# Shaping a minibinder for a YbaK-like domain

The target is a YbaK/aminoacyl-tRNA synthetase-associated domain-containing protein, and the sequence used here may be just one of its domains. The site spans strands, loops and short stretches of helix, mixing leucines, serines and several lysines.

Target sequence: MKEQFLKLKKFLDDNNTEYKVMEHEPVYTSEEAAKVRGVELKSGVKALVLKTNEDAYLLALVSADKKIDLKLLAGIIGTKKLSLASPDKVLEITGCEIGSVHPFGNVHNLTTYMDPGISGNEMVDFNAGMHTISIEMKSKDMIKLIKPKIVKLSRNS

The binder is a 64-residue miniprotein with three helices.

Starting sequence: MPETALQIFQRVKRILKAFAKENADGKTERNVQRIRRHTEREFRGWPEDYVPTLIDEMVEDFKS

Computed backbone of the complex, before any changes:
């Protein structure tokens, strides 16, 4: 069950990355996560596996206090429709359950898009491949390591 | 045996699809609210993006 966390940890360690690991009771929503981590909602990063109408998969990163705008993102990337990948596909592709996917799309082998609002936080936090493990790190370090395509993909909740 | 996340997802989609087929033309706003409430009950404690997105998908299918 820790396989995906350990894979991420190895990636971060191999890149000499500074990060903090937090172990806690299981969390499934962003509000639960912010409470257990002792942070404000806006610093959280949601990693959402999406499917195109042609059955291609990608990762979208958005702040926990915002909602993904699937229509906007579909238009920017030139696909007809985007939807959340099914729970089975998320698990198959990432090895993580929904709500526990970490944002390192390059570790998942997924093309990764990131909302620019995330860079407005000095520190970010996210689920690290399990519902019981979170990571906190500098947003600039996360962005440098992921090398995402930065595009507007959020709307205010 | 408790339902898995996938089993709940598939069951709710089945119910919403059947409901949408039965009510394709009439009282769309009321039907959307019923779908929303049912989906929220079934996904209580789930990641927050799944419930609104599923409802949006079902509303689009319902309208088409």
């Amino acid at each position: 069950m820790k396989e995906q966390f350990l894979k991420l940890k190895k990636f971060l360690d191999d890149n000499n990355t500074e990060y903090k690991v937090m172990e806690h009771e299981p969390v499934y929503t962003s509000e639960e996560a912010a409470k257990v981590r002792g942070v404000e909602l806006k610093s959280g990063v949601k990693a959402l596996v999406l499917k195109t109408n042609e059955d291609a998969y990608l990762l979208a990163l958005v702040s926990a206090d915002k909602k993904i705008d699937l229509k906007l993102l579909a238009g920017i990337i030139g696909t007809k429709k985007l939807s959340l990948a099914s729970p089975d596909k998320v698990l198959e592709i990432t090895g993580c359950e929904i709500g526990s996917v970490h944002p390192f799309g390059n570790v998942h082998n997924l093309t990764t898009y990131m909302d620019p609002g995330i860079s407005g936080n000095e520190m970010v936090d996210f689920n690290a491949g399990m519902h019981t493990i979170s990571i906190e790190m500098k947003s600039k370090d996360m962005i440098k390591l992921i090398k995402p395509k930065i595009v507007k993909l959020s709307r205010n909740s | 045996m408790p339902e898995t996340a996938l089993q709940i997802f598939q069951r709710v989609k089945r119910i919403l699809k059947a409901f949408a087929k039965e009510n394709a033309d009439g009282k769309t706003e009321r039907n959307v609210q019923r779908i929303r409430r049912h989906t929220e009950r079934e996904f209580r404690g789930w990641p927050e993006d799944y419930v609104p997105t599923l409802i949006d998908e079902m509303v689009e299918d319902f309208k088409s």

Every structure and binding verdict here comes from computation rather than measurement. Each trial mutates the working design, meaning the best binder so far, and is judged against it. Residues belong to the binder unless marked as the target's.

## Trial 1: p.Leu6Glu

Leu6 sits in helix 1, and its contacts are unknown because the starting binder cannot be reliably placed on the target. The glutamate variant is predicted to be much the stronger binder and becomes the working design. Glu6 hydrogen-bonds to target Ser86 and the backbone of target Asp88. These bonds, which a leucine side chain cannot make, probably outweigh repulsion between the two acids.

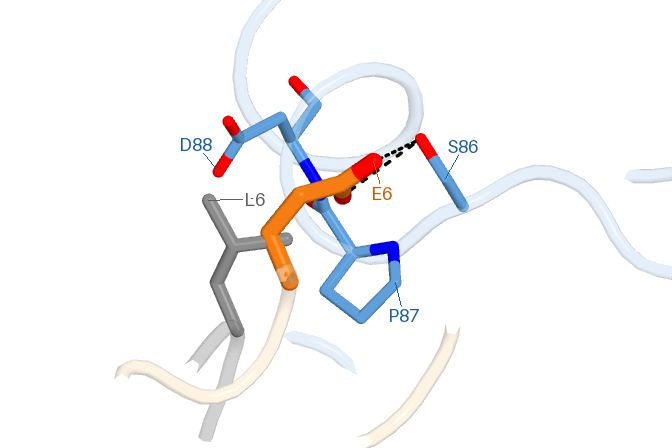
The p.Leu6Glu site, with the old side chain gray, the new one orange, and target Ser86, Pro87 and Asp88 blue. In every panel, a dashed line is a polar contact in that particular model; the discussion ignores those that don't recur across predictions.

## Trial 2: p.Glu6Leu and p.Asp49Pro

Glu6, bonded to target Ser86 and Asp88, returns to leucine. Proline replaces helix 3's Asp49, which touches target Leu48 and salt-bridges target Lys46. The pair greatly hinders predicted binding and is dropped. No reliable placement remains. Losing Glu6 could explain this alone, so the proline's effect is unknown.

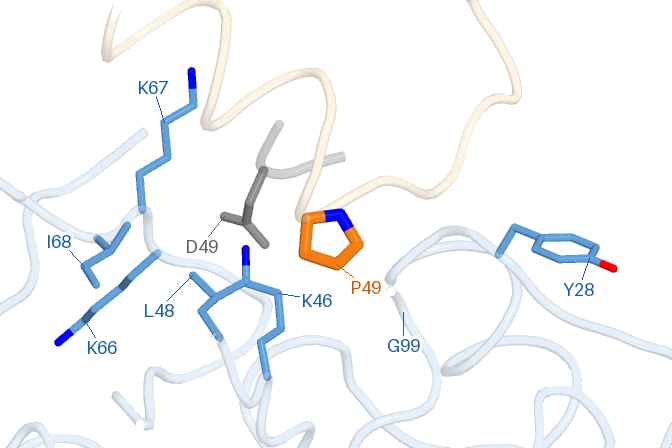
The p.Asp49Pro site with target Lys46, Leu48 and their neighbors.

## Trial 3: p.Glu48Ala and p.Glu60Asn

In helix 3, Glu48 hydrogen-bonds to target Ser30 and pairs with target Lys46, while Glu60 pairs with target Lys71. Introducing both mutations sharply lowers predicted affinity, and neither is kept. Ala48 rests against target Thr29, and Asn60 only grazes target Lys71. The lost polar bonds probably matter, though each mutation's share is unclear.

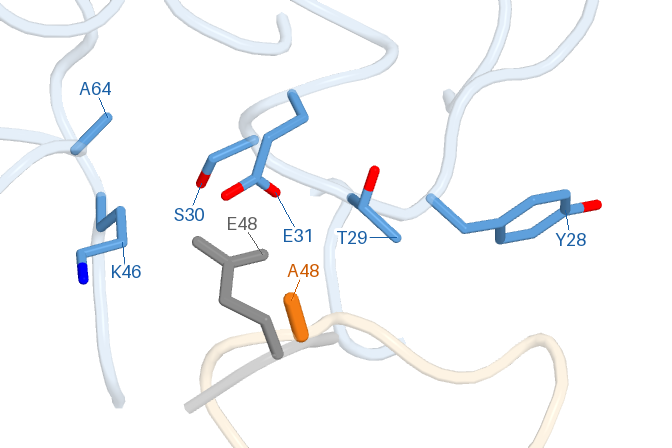
The p.Glu48Ala site with target Thr29, Ser30 and Lys46.

## Trial 4: p.Gly45Ser

Gly45, in the loop before helix 3, just brushes target Tyr28. Given serine, binding is expected to diminish, so glycine stays. Ser45 presses against that tyrosine, but Asp49 loses contact with target Leu48. The loop may need a backbone shape that glycine adopts more easily.

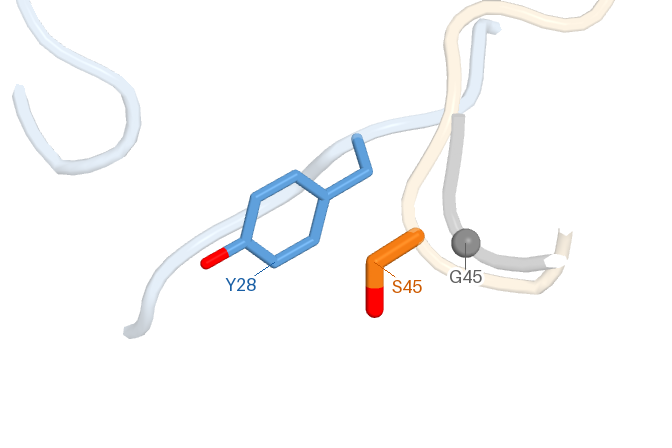
The p.Gly45Ser site beside target Tyr28.

## Trial 5: p.Leu54Ala

Leu54 in helix 3 lies against target Leu84. With alanine here, the binder is predicted to bind far worse, and leucine is retained. Ala54 scarcely reaches target Leu84, and Glu48 loses its salt bridge, although Tyr50 gains a hydrogen bond. The small side chain probably leaves a gap in the hydrophobic packing.

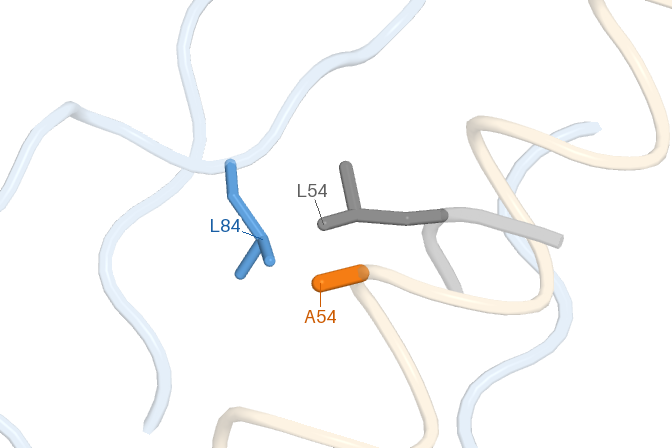
The p.Leu54Ala site beside target Leu84.

## Trial 6: p.Gly26Gln and p.Pro52Glu

Gly26 lies in a loop with no lasting target contact, while Pro52 in helix 3 leans on target Lys67. Modelled binding after these mutations is much stronger, and both join the working design.

Gln26 still has no steady partner, and Glu52 only skims the lysine. Elsewhere, Glu48 and Tyr50 gain hydrogen bonds to the target backbone at Tyr28 and Ala85, respectively, and Thr53 meets target Leu48, while Phe9 and Glu48 shed some contacts. Removing proline may let helix 3 settle differently, but neither mutation is tested alone.

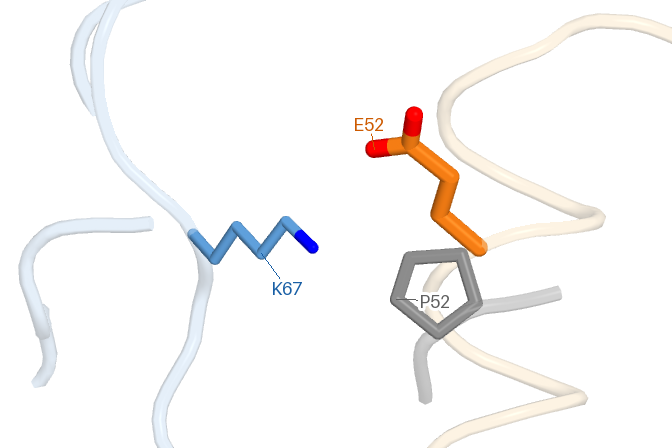
The p.Pro52Glu site beside target Lys67.

## Trial 7: p.Tyr50Phe

Tyr50 in helix 3 nestles among target Leu84, Pro87 and Ile98 and hydrogen-bonds to the backbone of target Ala85. The variant is computed to be neither stronger nor weaker, so tyrosine stays. Phe50 keeps the packing without that bond, while Glu60 regains its salt bridge to target Lys71. The ring seems more important than its hydroxyl.

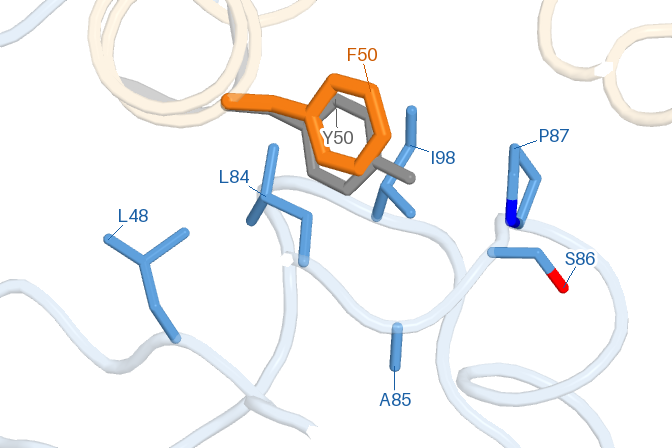
The p.Tyr50Phe site with target Leu84, Ala85, Pro87 and Ile98.

## Trial 8: p.Lys17Arg

Lys17 in helix 1 sits near another positive charge, target Lys81. Arginine is roughly neutral for predicted binding and is not adopted. It makes no persistent target contact, suggesting that the original repulsion costs little.

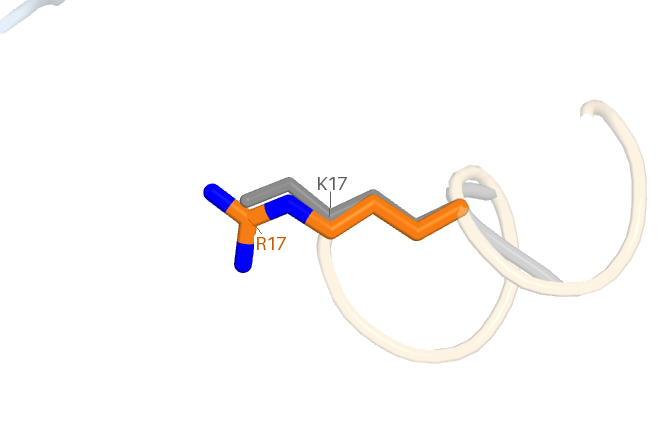
The p.Lys17Arg site, with no target residue close enough to draw.

## Trial 9: p.Ala5Gln and p.Asp61Asn

Ala5 in helix 1 touches target Pro87, and Asp61 in helix 3 salt-bridges target Lys81. Introducing the pair leaves predicted affinity about level, so the working design stands. Gln5 still touches the proline, and Asn61 hydrogen-bonds to the lysine, plausibly an adequate substitute.

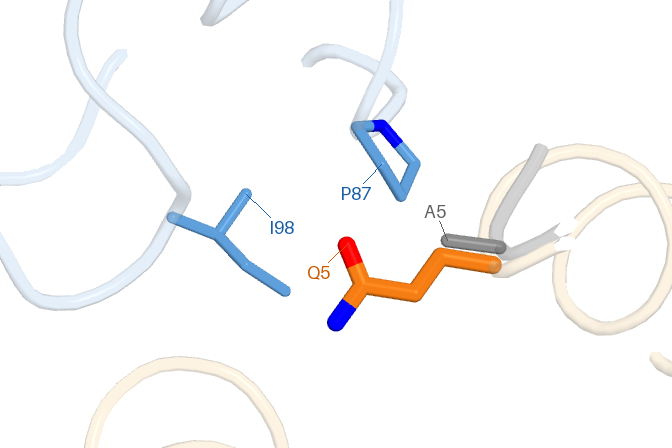
The p.Ala5Gln site with target Pro87 and Ile98.

## Trial 10: p.Ala5Arg and p.Asp61Asn

Arginine now replaces Ala5 beside target Pro87, while asparagine again replaces the acid facing target Lys81. Binding is expected to be essentially unaltered, and neither mutation is kept. Arg5 reaches target Pro87 and Ile98, and Asn61 again forms its hydrogen bond. The extra reach apparently adds little.

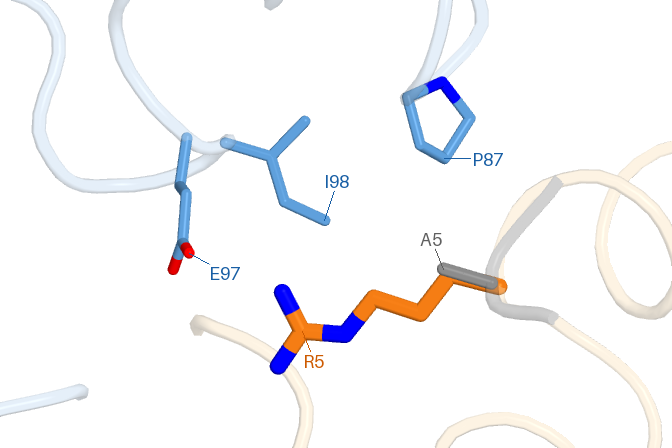
The p.Ala5Arg site with target Pro87, Glu97 and Ile98.

## Trial 11: p.Glu6Arg and p.Glu57Asp

Glu6 bonds to target Ser86 and Asp88, while Glu57 in helix 3 hydrogen-bonds to target Ser83 and the backbone of target Leu84. With both mutated, the binder is predicted to bind far worse, so the glutamates remain.

Arg6 forms a salt bridge with target Asp88, and Asp57 forms one with target Lys81 while keeping its backbone bond. However, position 6 loses its original hydrogen bonds, and position 57 loses the one to target Ser83. Well-placed hydrogen bonds may be worth more here than charge matching, though the two mutations cannot be separated.

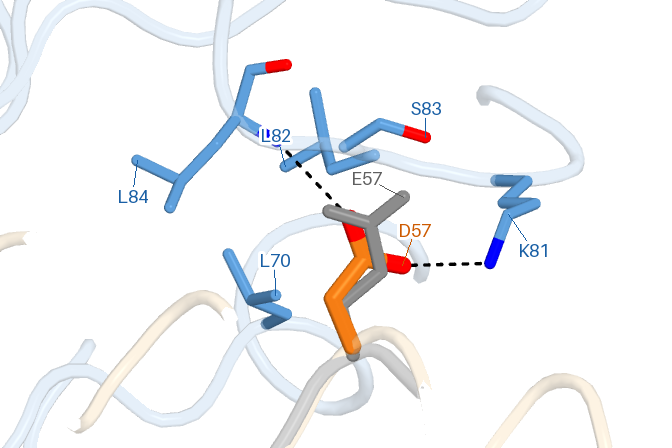
The p.Glu57Asp site with target Leu70, Lys81, Ser83 and Leu84.

## Trial 12: p.Thr53Trp

Thr53 in helix 3 fits against target Leu48, Leu70 and Leu84. Computed binding with tryptophan is much weaker, and threonine stays. Trp53 leaves target Leu70 and spreads onto target Lys46, Val62, Lys67 and Ile68. Asp49 gains polar bonds, but Glu48 loses its hold on the backbone of target Ser30. The bulky ring probably shifts the helix out of position.

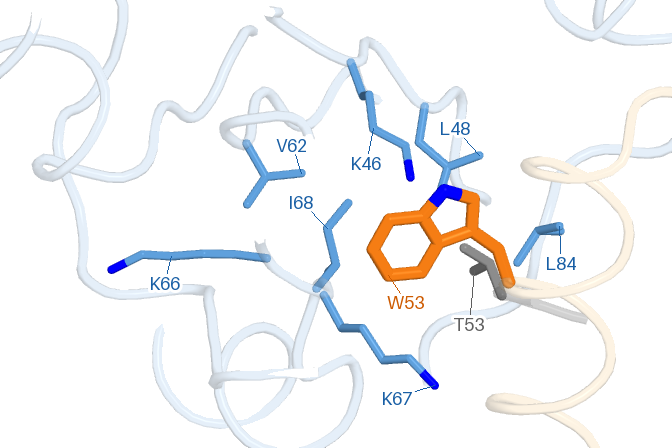
The p.Thr53Trp site with target Lys46, Leu48, Val62, Ile68 and Leu84.

## Trial 13: p.Ala5Arg

Ala5, next to target Pro87, now changes alone. The variant is predicted to bind about as well as the working design and is set aside. Arg5 keeps the proline contact, and Glu60 pairs with target Lys71. Position 5 appears to have room for quite different side chains.

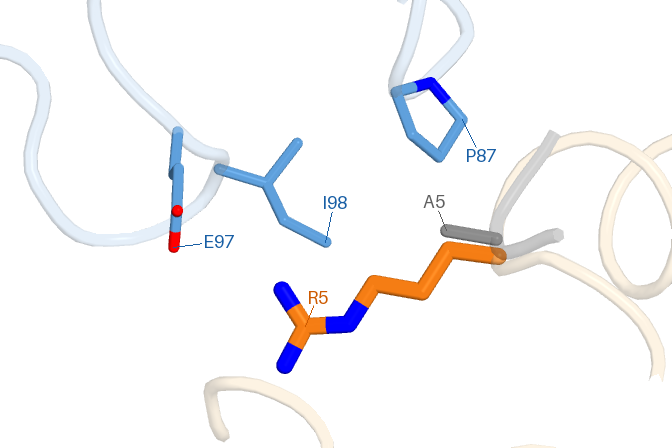
The p.Ala5Arg mutation near target Pro87, Glu97 and Ile98.

## Trial 14: p.Glu52Arg

Glu52 makes only glancing contact with target Lys67. Reversing its charge has little effect on modelled binding, so glutamate remains. Arg52 sits near the like-charged lysine, while Asp49 gains bonds to target Ser30 and Lys46. Either the repulsion is mild or those gains offset it.

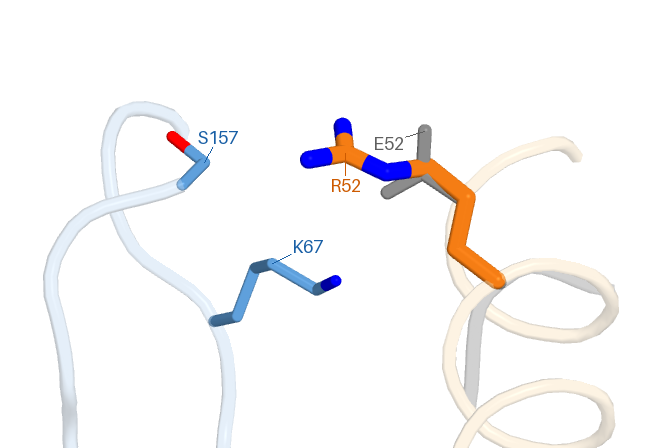
The p.Glu52Arg site with target Lys67 and Ser157.

## Trial 15: p.Glu57Gln and p.Asp61Trp

Glu57 bonds to target Ser83 and Leu84, and Asp61 pairs with target Lys81. Replacing both acids lowers predicted affinity, and the variant is dropped. Gln57 keeps the backbone bond to target Leu84 but loses the serine bond, and Trp61 hardly meets the lysine. A salt bridge gained by Glu60 apparently fails to compensate.

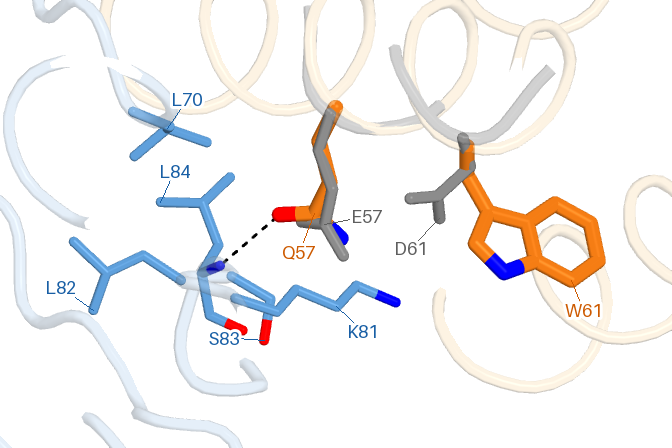
The p.Glu57Gln and p.Asp61Trp sites with target Lys81, Ser83 and Leu84.

## Trial 16: p.Asp61Gln

Here only Asp61, the partner of target Lys81, changes. Given glutamine, expected binding is about the same, and aspartate stays. The salt bridge disappears, as does Glu57's hydrogen bond to target Ser83. Neither seems essential, so losing that serine bond is unlikely to explain trials 11 and 15 by itself.

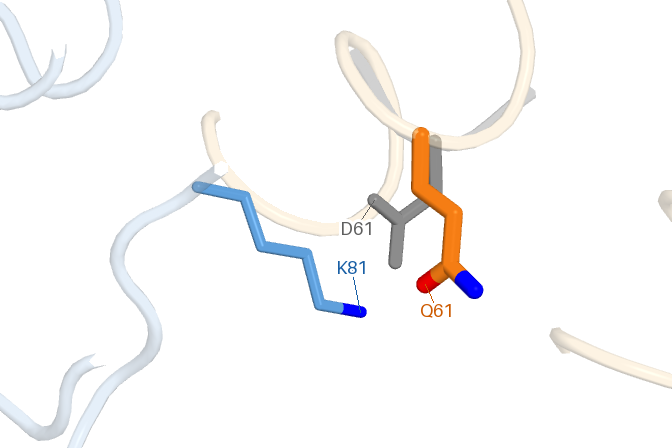
The p.Asp61Gln site beside target Lys81.

## Trial 17: p.Phe9Gln and p.Gln10Arg

In helix 1, Phe9 covers target Ser86 and Pro87, while Gln10 grazes that serine. With both replaced, the binder is predicted to bind far worse, and neither change is kept. Both positions lose steady target contact, and Tyr50 and Glu57 lose hydrogen bonds. Removing the aromatic ring is a plausible cause, although Arg10 may contribute.

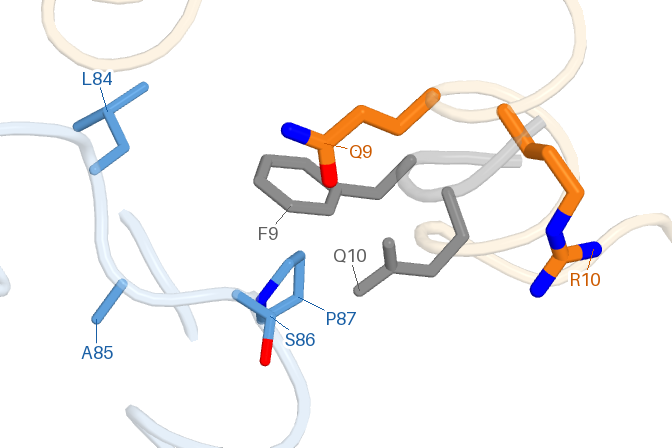
The p.Phe9Gln and p.Gln10Arg sites with target Leu84 through Pro87.

## Trial 18: p.Leu54Phe and p.Glu60Leu

Leu54 contacts target Leu84, while Glu60 scarcely reaches target Lys71 in the working design. Predicted binding after the two mutations is stronger, and both are carried forward. Phe54 keeps its partner, and Leu60 lies against target Leu70 and Lys71. Fuller hydrophobic packing probably helps, since even lysine offers a nonpolar stem, but either mutation could be responsible.

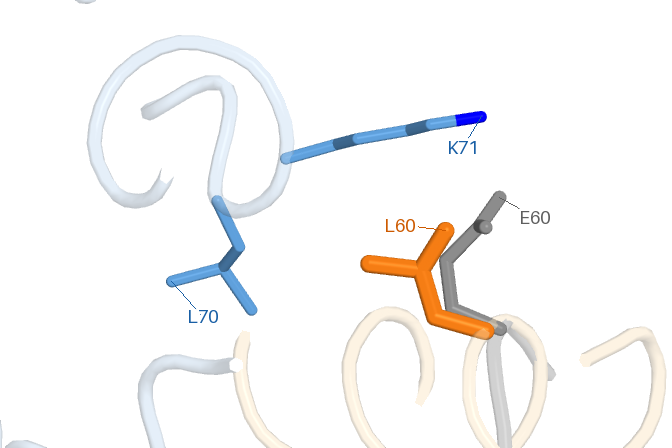
The p.Glu60Leu site with target Leu70 and Lys71.

## Trial 19: p.Pro47Ile and p.Glu52Gln

Loop residue Pro47 rests on target Tyr28, Ile98 and Gly99, and Glu52 now salt-bridges target Lys67. The double variant is predicted to be much the weaker binder and is discarded. Ile47 trades target Ile98 for target His131, Gln52 loses the bridge, and Glu48 loses its bond to the backbone of target Ser30. Position 52 tolerates arginine in trial 14, which points tentatively to lost proline rigidity as the cause.

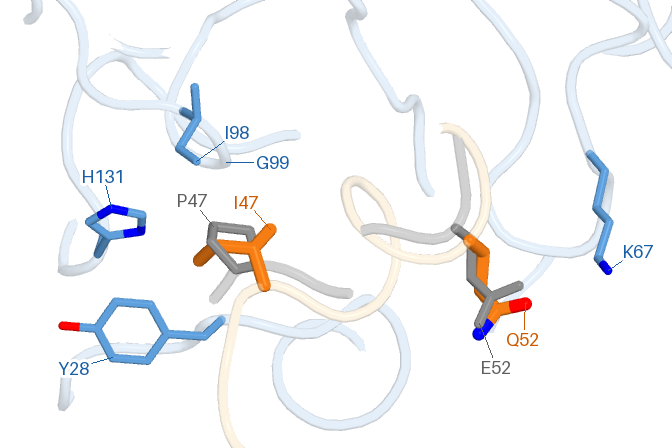
The p.Pro47Ile and p.Glu52Gln sites with target Tyr28, Lys67, Ile98, Gly99 and His131.

## What this target wants

The best design comes from trial 18 and carries p.Leu6Glu, p.Gly26Gln, p.Pro52Glu, p.Leu54Phe and p.Glu60Leu. Its interface is confidently modelled, and its predicted binding is far stronger than the starting binder's.

Final sequence: MPETAEQIFQRVKRILKAFAKENADQKTERNVQRIRRHTEREFRGWPEDYVETFIDEMVLDFKS

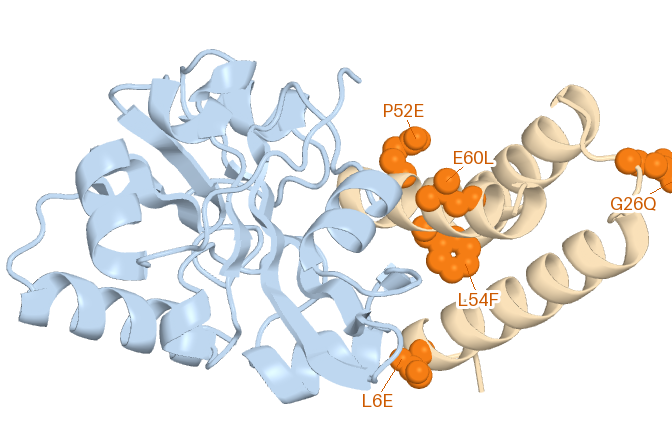
The final complex, with the target pale blue, the binder pale orange and side chains that differ from the start as orange spheres.

In helix 1, the predictions favor glutamate at position 6, hydrogen-bonded to target Ser86 and Asp88, and probably an aromatic ring at 9. Along helix 3, they favor packing around target Leu84: a ring at 50, a compact residue at 53 and a large hydrophobic one at 54. Evidence from paired mutations also supports proline at 47, glutamates at 48 and 57, and leucine at 60. Positions 5, 17 and 61 are more forgiving, and 52 accepts either charge.

The predictions argue against alanine at 54, tryptophan at 53, serine at 45 and, less certainly, proline at 52. Extra contacts and salt bridges do not reliably help. What the predictions favor is a snug hydrophobic center, flanked by polar groups that reach the target's exposed backbone.